# Fitting a nanobody to a phage tail assembly chaperone from Providencia

This site poses a problem of mixed chemistry. Its largely helical surface sets methionine, leucine, isoleucine and phenylalanine side chains among acidic and basic ones. A binder has to cover the greasy patches without leaving nearby charges stripped of water and short of a partner.

The target is a phage tail assembly chaperone from Providencia, possibly a single domain of it: MAKVKKSNLRDLALSASQSFRTKKVIVPEWGDLEVTVREPSIQARIQCSEFMREKEGEELTSTQKALRNIEGDAVIFINILLDEDGSHVFTEEDLPALLETYGPVHARLLSEAFALTISVLDAEKK

The starting binder is a nanobody of 113 residues: QVQLQESGGGLVQAGGSLRLSCAASGNISIIYMLGWYRQAPGKEREFVAAIFAMGITKYADSVKGRFTISRDNAKNTVYLQMNSLKPEDTAVYYCASLLLGYWGQGTQVTVSS

In silico complex, binder last:
Amino acid sequence: MAKVKKSNLRDLALSASQSFRTKKVIVPEWGDLEVTVREPSIQARIQCSEFMREKEGEELTSTQKALRNIEGDAVIFINILLDEDGSHVFTEEDLPALLETYGPVHARLLSEAFALTISVLDAEKK
Amino acid sequence: QVQLQESGGGLVQAGGSLRLSCAASGNISIIYMLGWYRQAPGKEREFVAAIFAMGITKYADSVKGRFTISRDNAKNTVYLQMNSLKPEDTAVYYCASLLLGYWGQGTQVTVSS
Repeated sequence: MAKVKKSNLRDLALSASQSFRTKKVIVPEWGDLEVTVREPSIQARIQCSEFMREKEGEELTSTQKALRNIEGDAVIFINILLDEDGSHVFTEEDLPALLETYGPVHARLLSEAFALTISVLDAEKK
Repeated sequence: QVQLQESGGGLVQAGGSLRLSCAASGNISIIYMLGWYRQAPGKEREFVAAIFAMGITKYADSVKGRFTISRDNAKNTVYLQMNSLKPEDTAVYYCASLLLGYWGQGTQVTVSS
């Protein structure tokens, strides 16, 4: 009883499925495929921020800033897109292929993932 | 050091308009996924609007159709255009990076009836 209770608490606290909210989304553009999006982890957000950070002495045009933003989006997208068993669909090795096709559908899914955090904050205020 | 600085608040009559700005210095990721929040006296802070990649936006129901969020990457600035203002819109408005959770200092908006 006590050992099982300690193990259960540790397992729950370390479980990604218990730590992150998820949402199922139908993607008509992908043949009505149902995917799961997850709120981004803190680690993924930090990775995105470091990837997008302007370095000392660096000056970027508006186009370069936009491209860097899309690259950061794709990094987070890898973190938030799950298959039906809760496993990530992509890895970082897929980033070049994702960047070639990254578009409005990916951006929509990413916004749904971030909205999971926004929705919780609104509920807490009510 | 990275800062978010709100501006554009003030006193306006009901039915009027204001445009808030949130300017970021430094890391462009600060404004990339930016949200506006507001806090009225005696109330909890509440979500107002957010902007994401490719112009995707989300709004609280209470402001849909009246407020518009937009971004100018060249200026590292996000805007909140507030039209048809109501006395219940009176609050301190804060911008925040949704990516890393940095907050601005806030700007007061007061809507008189």

All structures and outcomes here are computed, with no binding measurement behind them. Residues are numbered sequentially along each chain, not by an antibody scheme. Replacements are always in the binder, and each mutant is made from and compared with the current lead, which at first is the starting design.

## The reach of the three loops

What does M54W/L99Y/L100I do to the starting design?

Result: Predicted binding is essentially unchanged. In CDR2, W54 keeps methionine's contacts with target Y102, G103, P104 and A107 and adds I70. In CDR3, Y99 trades target S49 for M52 and I76 and hydrogen bonds to D73, while I100 adds target I46. The binder also shifts, losing contacts that include its Y32 against target M52. Gains and losses appear to cancel, and the starting design stays.

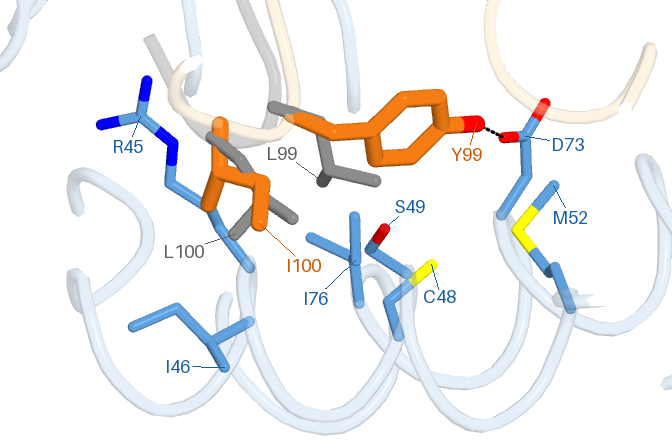
L99Y and L100I near target R45, I46, S49, M52, D73 and I76, with old side chains gray, new ones orange and target residues blue. These views use one predicted model apiece and draw its polar contacts as dashes; only those that persist from model to model count as bonds in the text.

How does M33F fare by itself in CDR1?

Result: Computed binding goes down sharply, and the binder has no reliable placement. M33 lies against target L110 and F114. Phenylalanine is also hydrophobic, but its rigid ring may not fit, in these surroundings, where a flexible methionine does. The replacement is dropped.

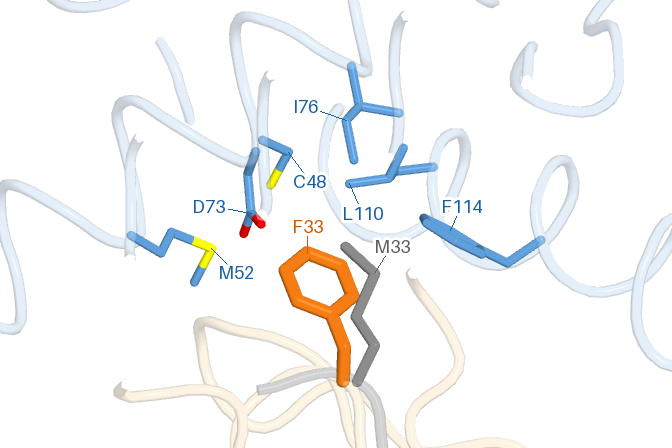
M33F beside target M52, D73, I76, L110 and F114.

What follows from A53Y/L98T?

Result: The modelled interface deteriorates badly, leaving no trustworthy pose. Binder A53 only grazes target D73 and A107, and L98 just brushes target R45, F114 and I118. Tyrosine may be too large for the first spot and threonine too short and polar for the second, but the two effects cannot be separated. Neither is kept.

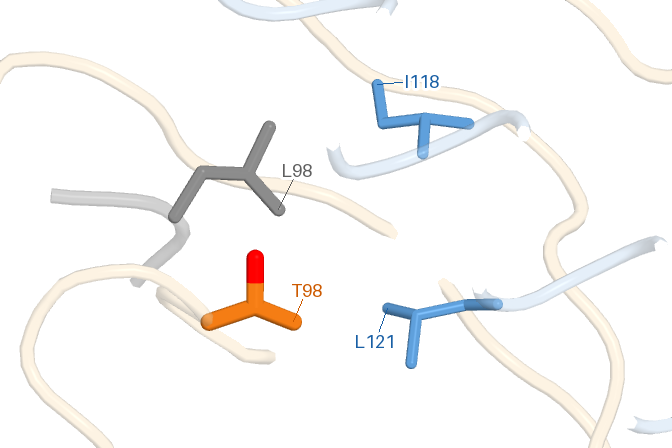
L98T near target I118 and L121, with the mutant laid onto the earlier design's pose.

## CDR2 and its neighbours

What is the effect of A53L/K58V?

Result: Predicted affinity falls steeply, and the docking becomes uncertain. Binder K58 rests on target S111 and A115 and forms a salt bridge with E112, which a short, uncharged valine cannot do. Leucine also adds bulk at binder position 53. Either could be responsible, and the lead stands.

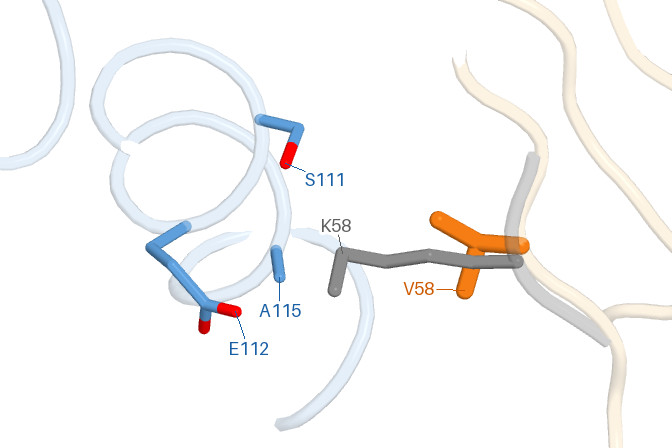
K58V near target S111, E112 and A115, with the mutant overlaid on the earlier design's pose.

How does the interface respond to S29E/F52N?

Result: The modelled interaction gets much weaker, with no dependable arrangement of the two chains. Binder S29 touches target M52, and binder F52 covers target S111 and F114. The pair puts a charge beside a methionine and swaps an aromatic ring for a small amide, both plausible costs on a greasy surface. Both are discarded.

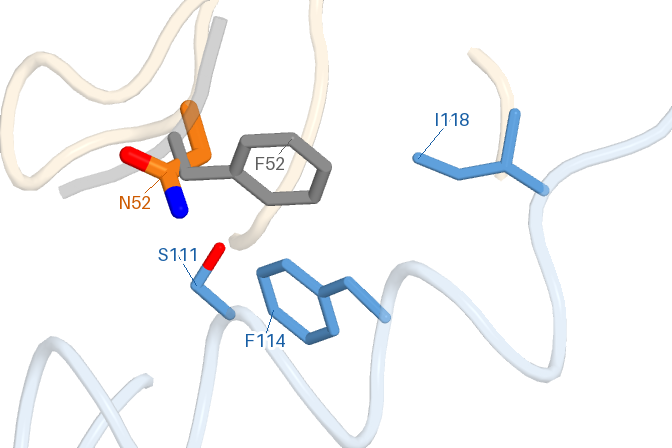
F52N beside target S111, F114 and I118.

What happens with A53L/L100I?

Result: Predicted binding is greatly reduced, and no convincing complex emerges. L100 touches only target S49, and isoleucine there was tolerated in the first mutant. Suspicion therefore falls on binder L53, which may crowd the space by target D73 and A107, though it is never tested alone. The starting design remains the lead.

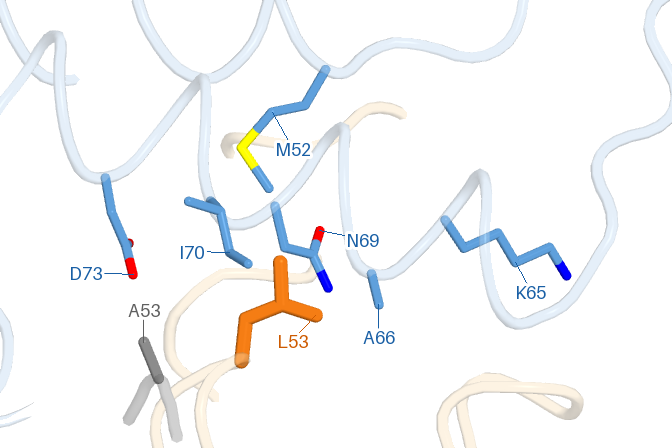
A53L near target M52, N69, I70 and D73, with the mutant placed on the earlier design's pose.

## Around target D73 and Y102

What comes of Y32R/M33F/A53S?

Result: Predicted binding is improved. R32 keeps tyrosine's contacts with target M52 and N69, and turns its hydrogen bond with D73 into a salt bridge. F33 keeps target L110 and F114 and adds I76, while S53 lightly touches target D73, A107 and L110. Binder N27 gains a hydrogen bond to the backbone of target S49.

Since M33F alone was damaging, the ring seems to depend on one or both of its new neighbours. No single replacement can take the credit, and all three enter the current lead.

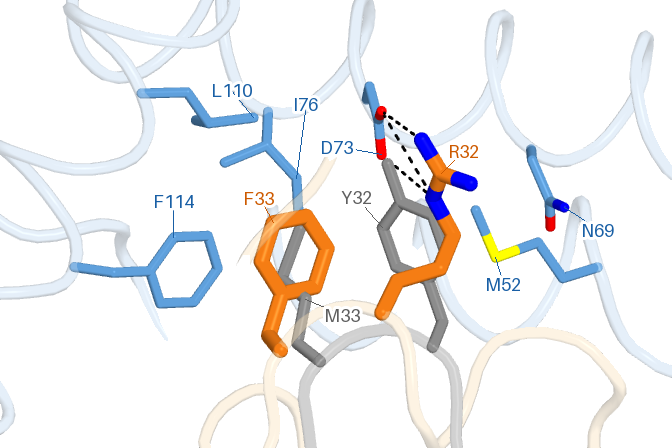
Y32R and M33F with target M52, N69, D73, I76, L110 and F114.

What does M54L do in this setting?

Result: Predicted affinity falls. Binder M54 reaches target Y102, G103 and A107, whereas L54 touches only A107. In this pose the shorter, branched side chain apparently cannot reach the target loop, so methionine stays.

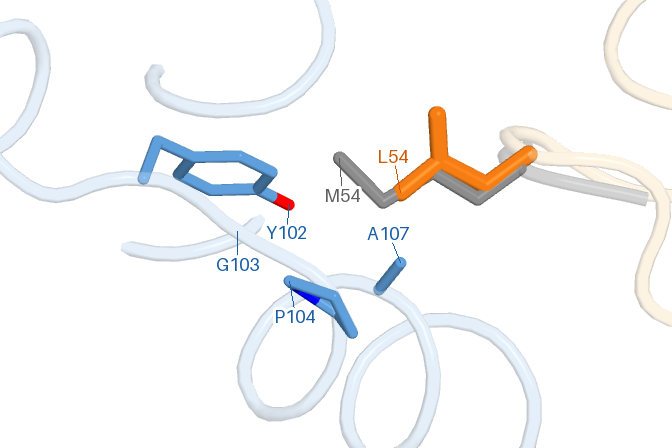
M54L beside target Y102, G103, P104 and A107.

And what about the pair I28N/M54L?

Result: The modelled interface improves. Binder I28 lay against target M52 and E54, and N28 only skims these, R53 and N69. Yet L54 now reaches target I70, Y102, G103 and A107. Binder S53 hydrogen bonds to target Y102 as well as D73, and S29 bonds to target S49.

Only I28N separates this mutant from the previous one, so a change in CDR1 may be letting CDR2 settle differently. The pair is carried forward.

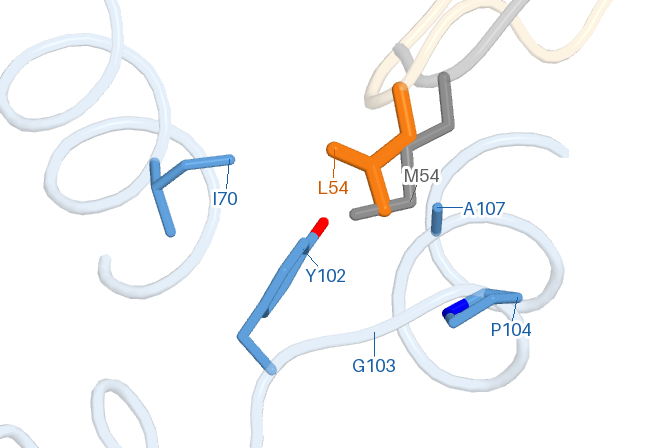
M54L with target I70, Y102, G103, P104 and A107.

## The hydrophobic centre and its polar border

How does R32D/S53K/L99F compare with the current lead?

Result: Computed binding drops a long way, and the pose cannot be trusted. D32 sets a negative charge where arginine paired with target D73. K53 replaces a small serine bonded to target D73 and Y102, and F99 enlarges a leucine lying on target R45, C48 and S49. Charge repulsion and crowding are likely but unseparated causes, and none of the three is kept.

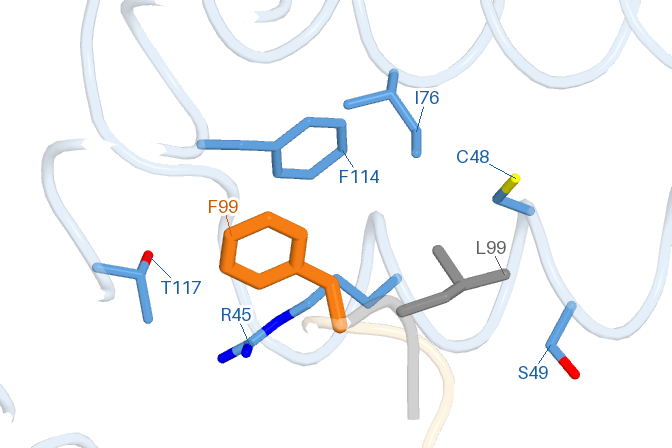
L99F near target R45, C48, S49, I76 and F114.

Where does F33W/L54N/L98R take the design?

Result: The modelled interaction becomes far weaker, with no settled binding position. Tryptophan may overfill F33's place against target D73, L110 and F114. Asparagine gives up leucine's hydrophobic cover of target I70, Y102 and A107. Arginine brings a charge to where L98 meets target F114 and I118. Any of these could matter, and the lead is retained.

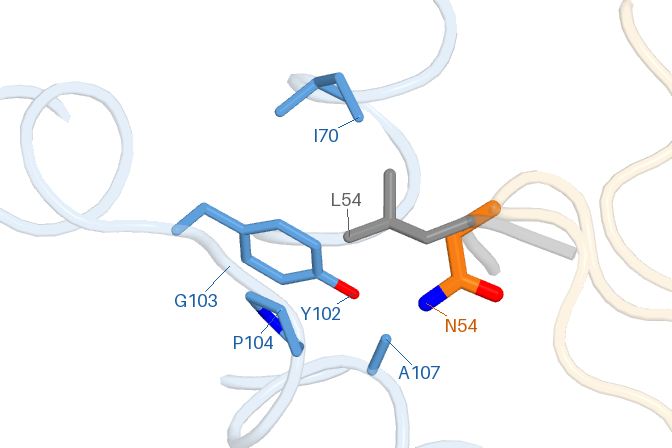
L54N near target I70, Y102, G103 and A107, with the mutant superimposed on the earlier design's pose.

What is the outcome of F33V/L98K?

Result: Predicted affinity falls heavily, and the complex is no longer modelled with confidence. Valine is much smaller than the ring it replaces, and lysine puts a charge by target F114 and I118. F33 and L98 both touch target F114, so the pair probably disturbs one hydrophobic patch from two sides. It is set aside.

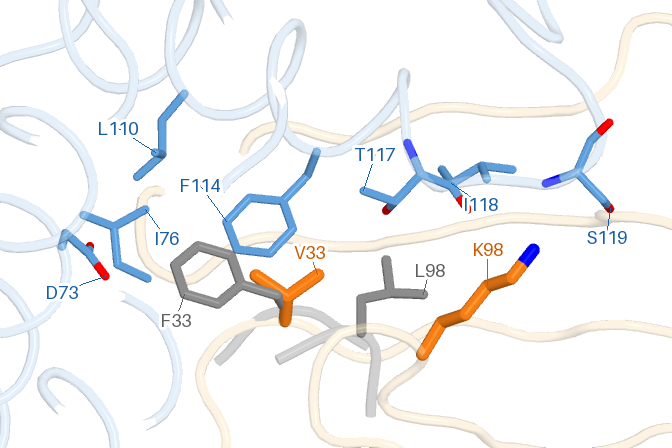
L98K and F33V near target I76, L110, F114 and I118, with the mutant laid onto the earlier design's pose.

## The CDR1 rim and the CDR3 flank

What does N28P change?

Result: Predicted affinity rises. Asparagine made only glancing contacts, while proline sits against target M52, E54 and R68. Its ring offers a compact nonpolar surface and restricts the backbone, which may steady CDR1. The gain comes even though binder S29 loses its hydrogen bond to target S49, I56 leaves target S111 and L99 leaves target S49. P28 joins the current lead.

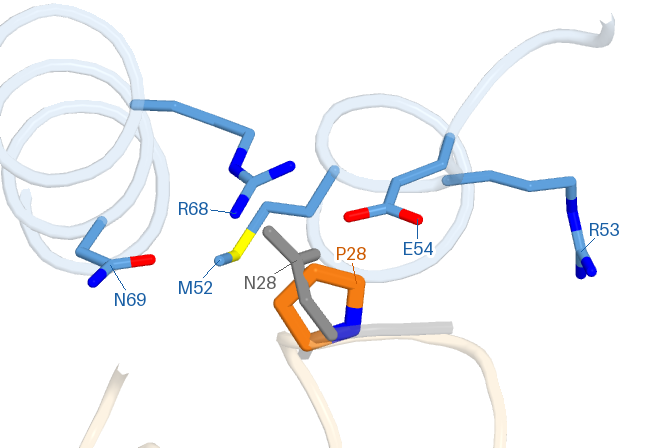
N28P with target M52, R53, E54, R68 and N69.

How does I56S/L98H perform?

Result: Predicted binding is severely reduced, and no clear pose is found. Binder I56 touches target A107, and L98 now lies along target F114, I118 and L121. Both replacements put more polar groups on nonpolar surfaces, which may explain the loss, although their shares are unknown. Neither is adopted.

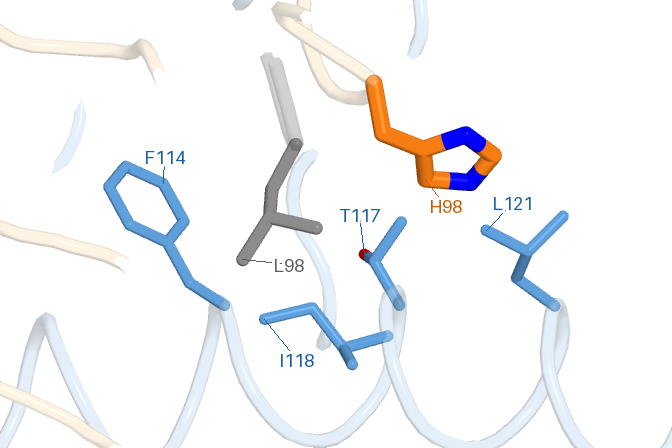
L98H beside target F114, T117, I118 and L121.

What does F52I/L99Q bring?

Result: The modelled interface deteriorates greatly, and the binder's position is left in doubt. Isoleucine lacks the broad ring that binder F52 lays on target S111 and F114. Glutamine brings an amide to where L99 meets target R45, C48 and I76. Poorer hydrophobic packing at either place is plausible, and the lead does not change.

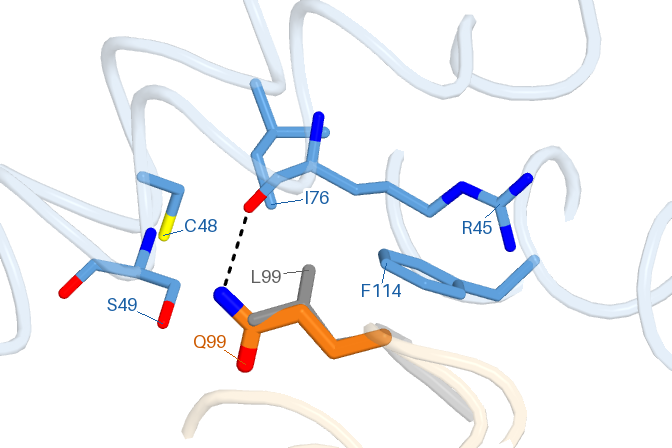
L99Q near target R45, C48, S49, I76 and F114.

What results from P28D/L100F?

Result: Computed binding goes down. D28 loses proline's packing and brings a negative charge close to target E54. F100 keeps leucine's contact with target R45 and adds I46 and S49, but binder L99 loses target I76. Repulsion and lost packing may outweigh the added surface, though neither replacement is tested alone. The pair is rejected.

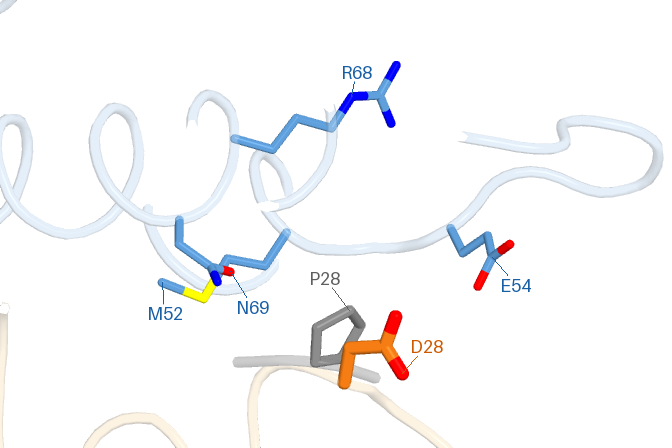
P28D with target M52, E54, R68 and N69.

## Between target F114 and the Y102 loop

What does F33L do on its own?

Result: The modelled interaction gets much weaker. F33 spans target D73, I76, L110 and F114, but leucine retains only F114. Binder S53 also loses its packing on target D73 and A107 and its hydrogen bond to Y102. In this lead the ring appears both to fill the pocket and to keep CDR2 seated, so it stays.

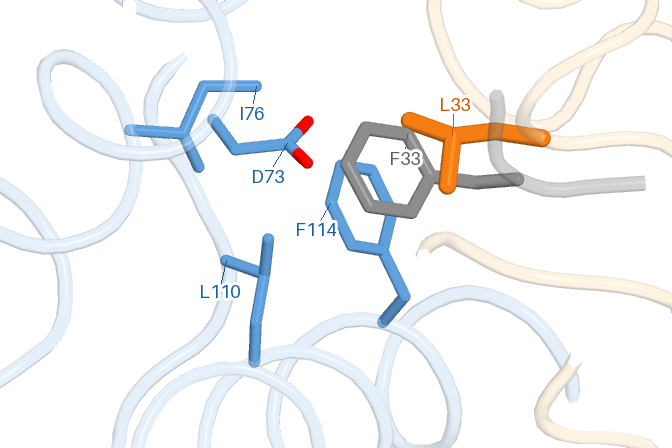
F33L beside target D73, I76, L110 and F114.

What happens when L54M restores the original methionine?

Result: Predicted binding is reduced. Both side chains touch target Y102, G103 and A107, so their own contacts do not explain it. Elsewhere, binder I56 and L99 gain contacts, but F33 and S53 lose their hold on target D73, including the serine's hydrogen bond. In this background leucine may better preserve that arrangement, and it is kept.

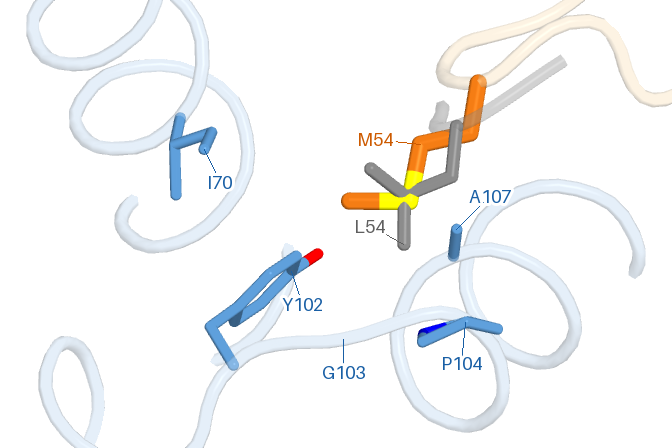
L54M with target I70, Y102, G103, P104 and A107.

How does F33L/L54F turn out?

Result: Predicted affinity falls sharply. F54 adds target I70 and P104 to leucine's contacts, and binder S29 gains a hydrogen bond to target N69. However, L33 again touches only target F114, and binder S53 suffers the same losses as with F33L alone. The wider contact at position 54 does not seem to make up for the poorly filled pocket, and the mutant is not kept.

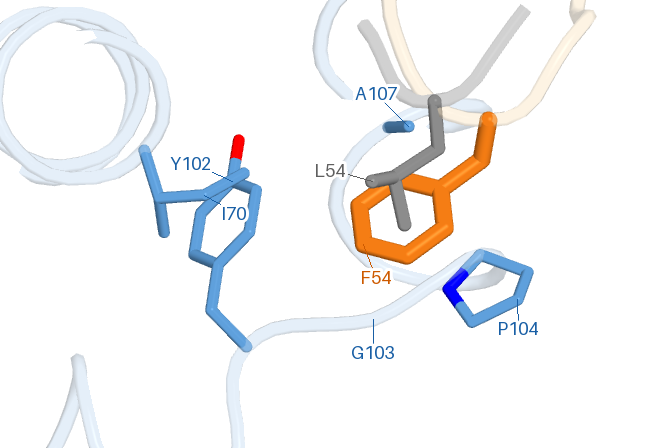
L54F with target I70, Y102, G103, P104 and A107.

## What this target wants from a binder

The best design overall is the lead that emerged with N28P. It differs from the start by I28P/Y32R/M33F/A53S/M54L, and its predicted binding is greatly improved, with a confidently modelled interface.

Its sequence is: QVQLQESGGGLVQAGGSLRLSCAASGNPSIIRFLGWYRQAPGKEREFVAAIFSLGITKYADSVKGRFTISRDNAKNTVYLQMNSLKPEDTAVYYCASLLLGYWGQGTQVTVSS

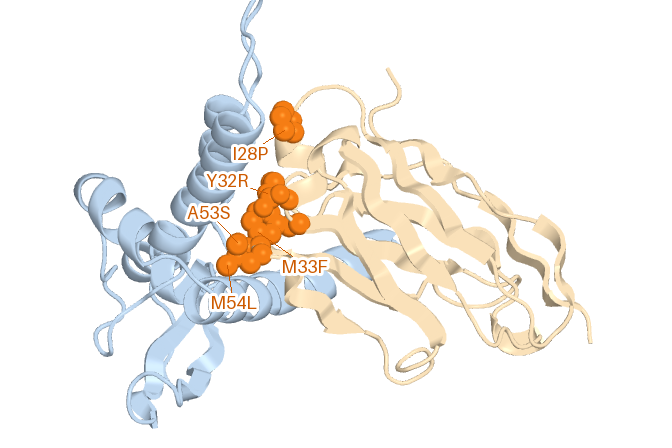
The whole final complex, with the target pale blue, the binder pale orange and side chains that differ from the start as orange spheres.

The predictions favor a close fit around target D73. Binder R32 supplies a salt bridge, a small S53 hydrogen bonds to target D73 and Y102, and F33 fills the adjoining pocket of target I76, L110 and F114. These three are best treated as a set, because phenylalanine was harmful when introduced alone.

Around that centre, the models favor hydrophobic cover: binder F52 and L98 on target F114, and L99 on target C48 and I76. Binder K58 pairs with target E112. The evidence for these positions comes from combined replacements, so it is less direct. At the edges, the preference is for a compact proline at binder position 28 and leucine at 54, although leucine beat methionine only once position 28 had changed.

The predictions argue against shrinking binder F33 in this setting. More tentatively, they disfavor bulk at binder position 53, polar or charged side chains at 98, and acidic groups facing target D73 or E54. Extra contacts at the edges did not by themselves raise predicted affinity, so each replacement is best judged by what it does to the fit of its neighbours too.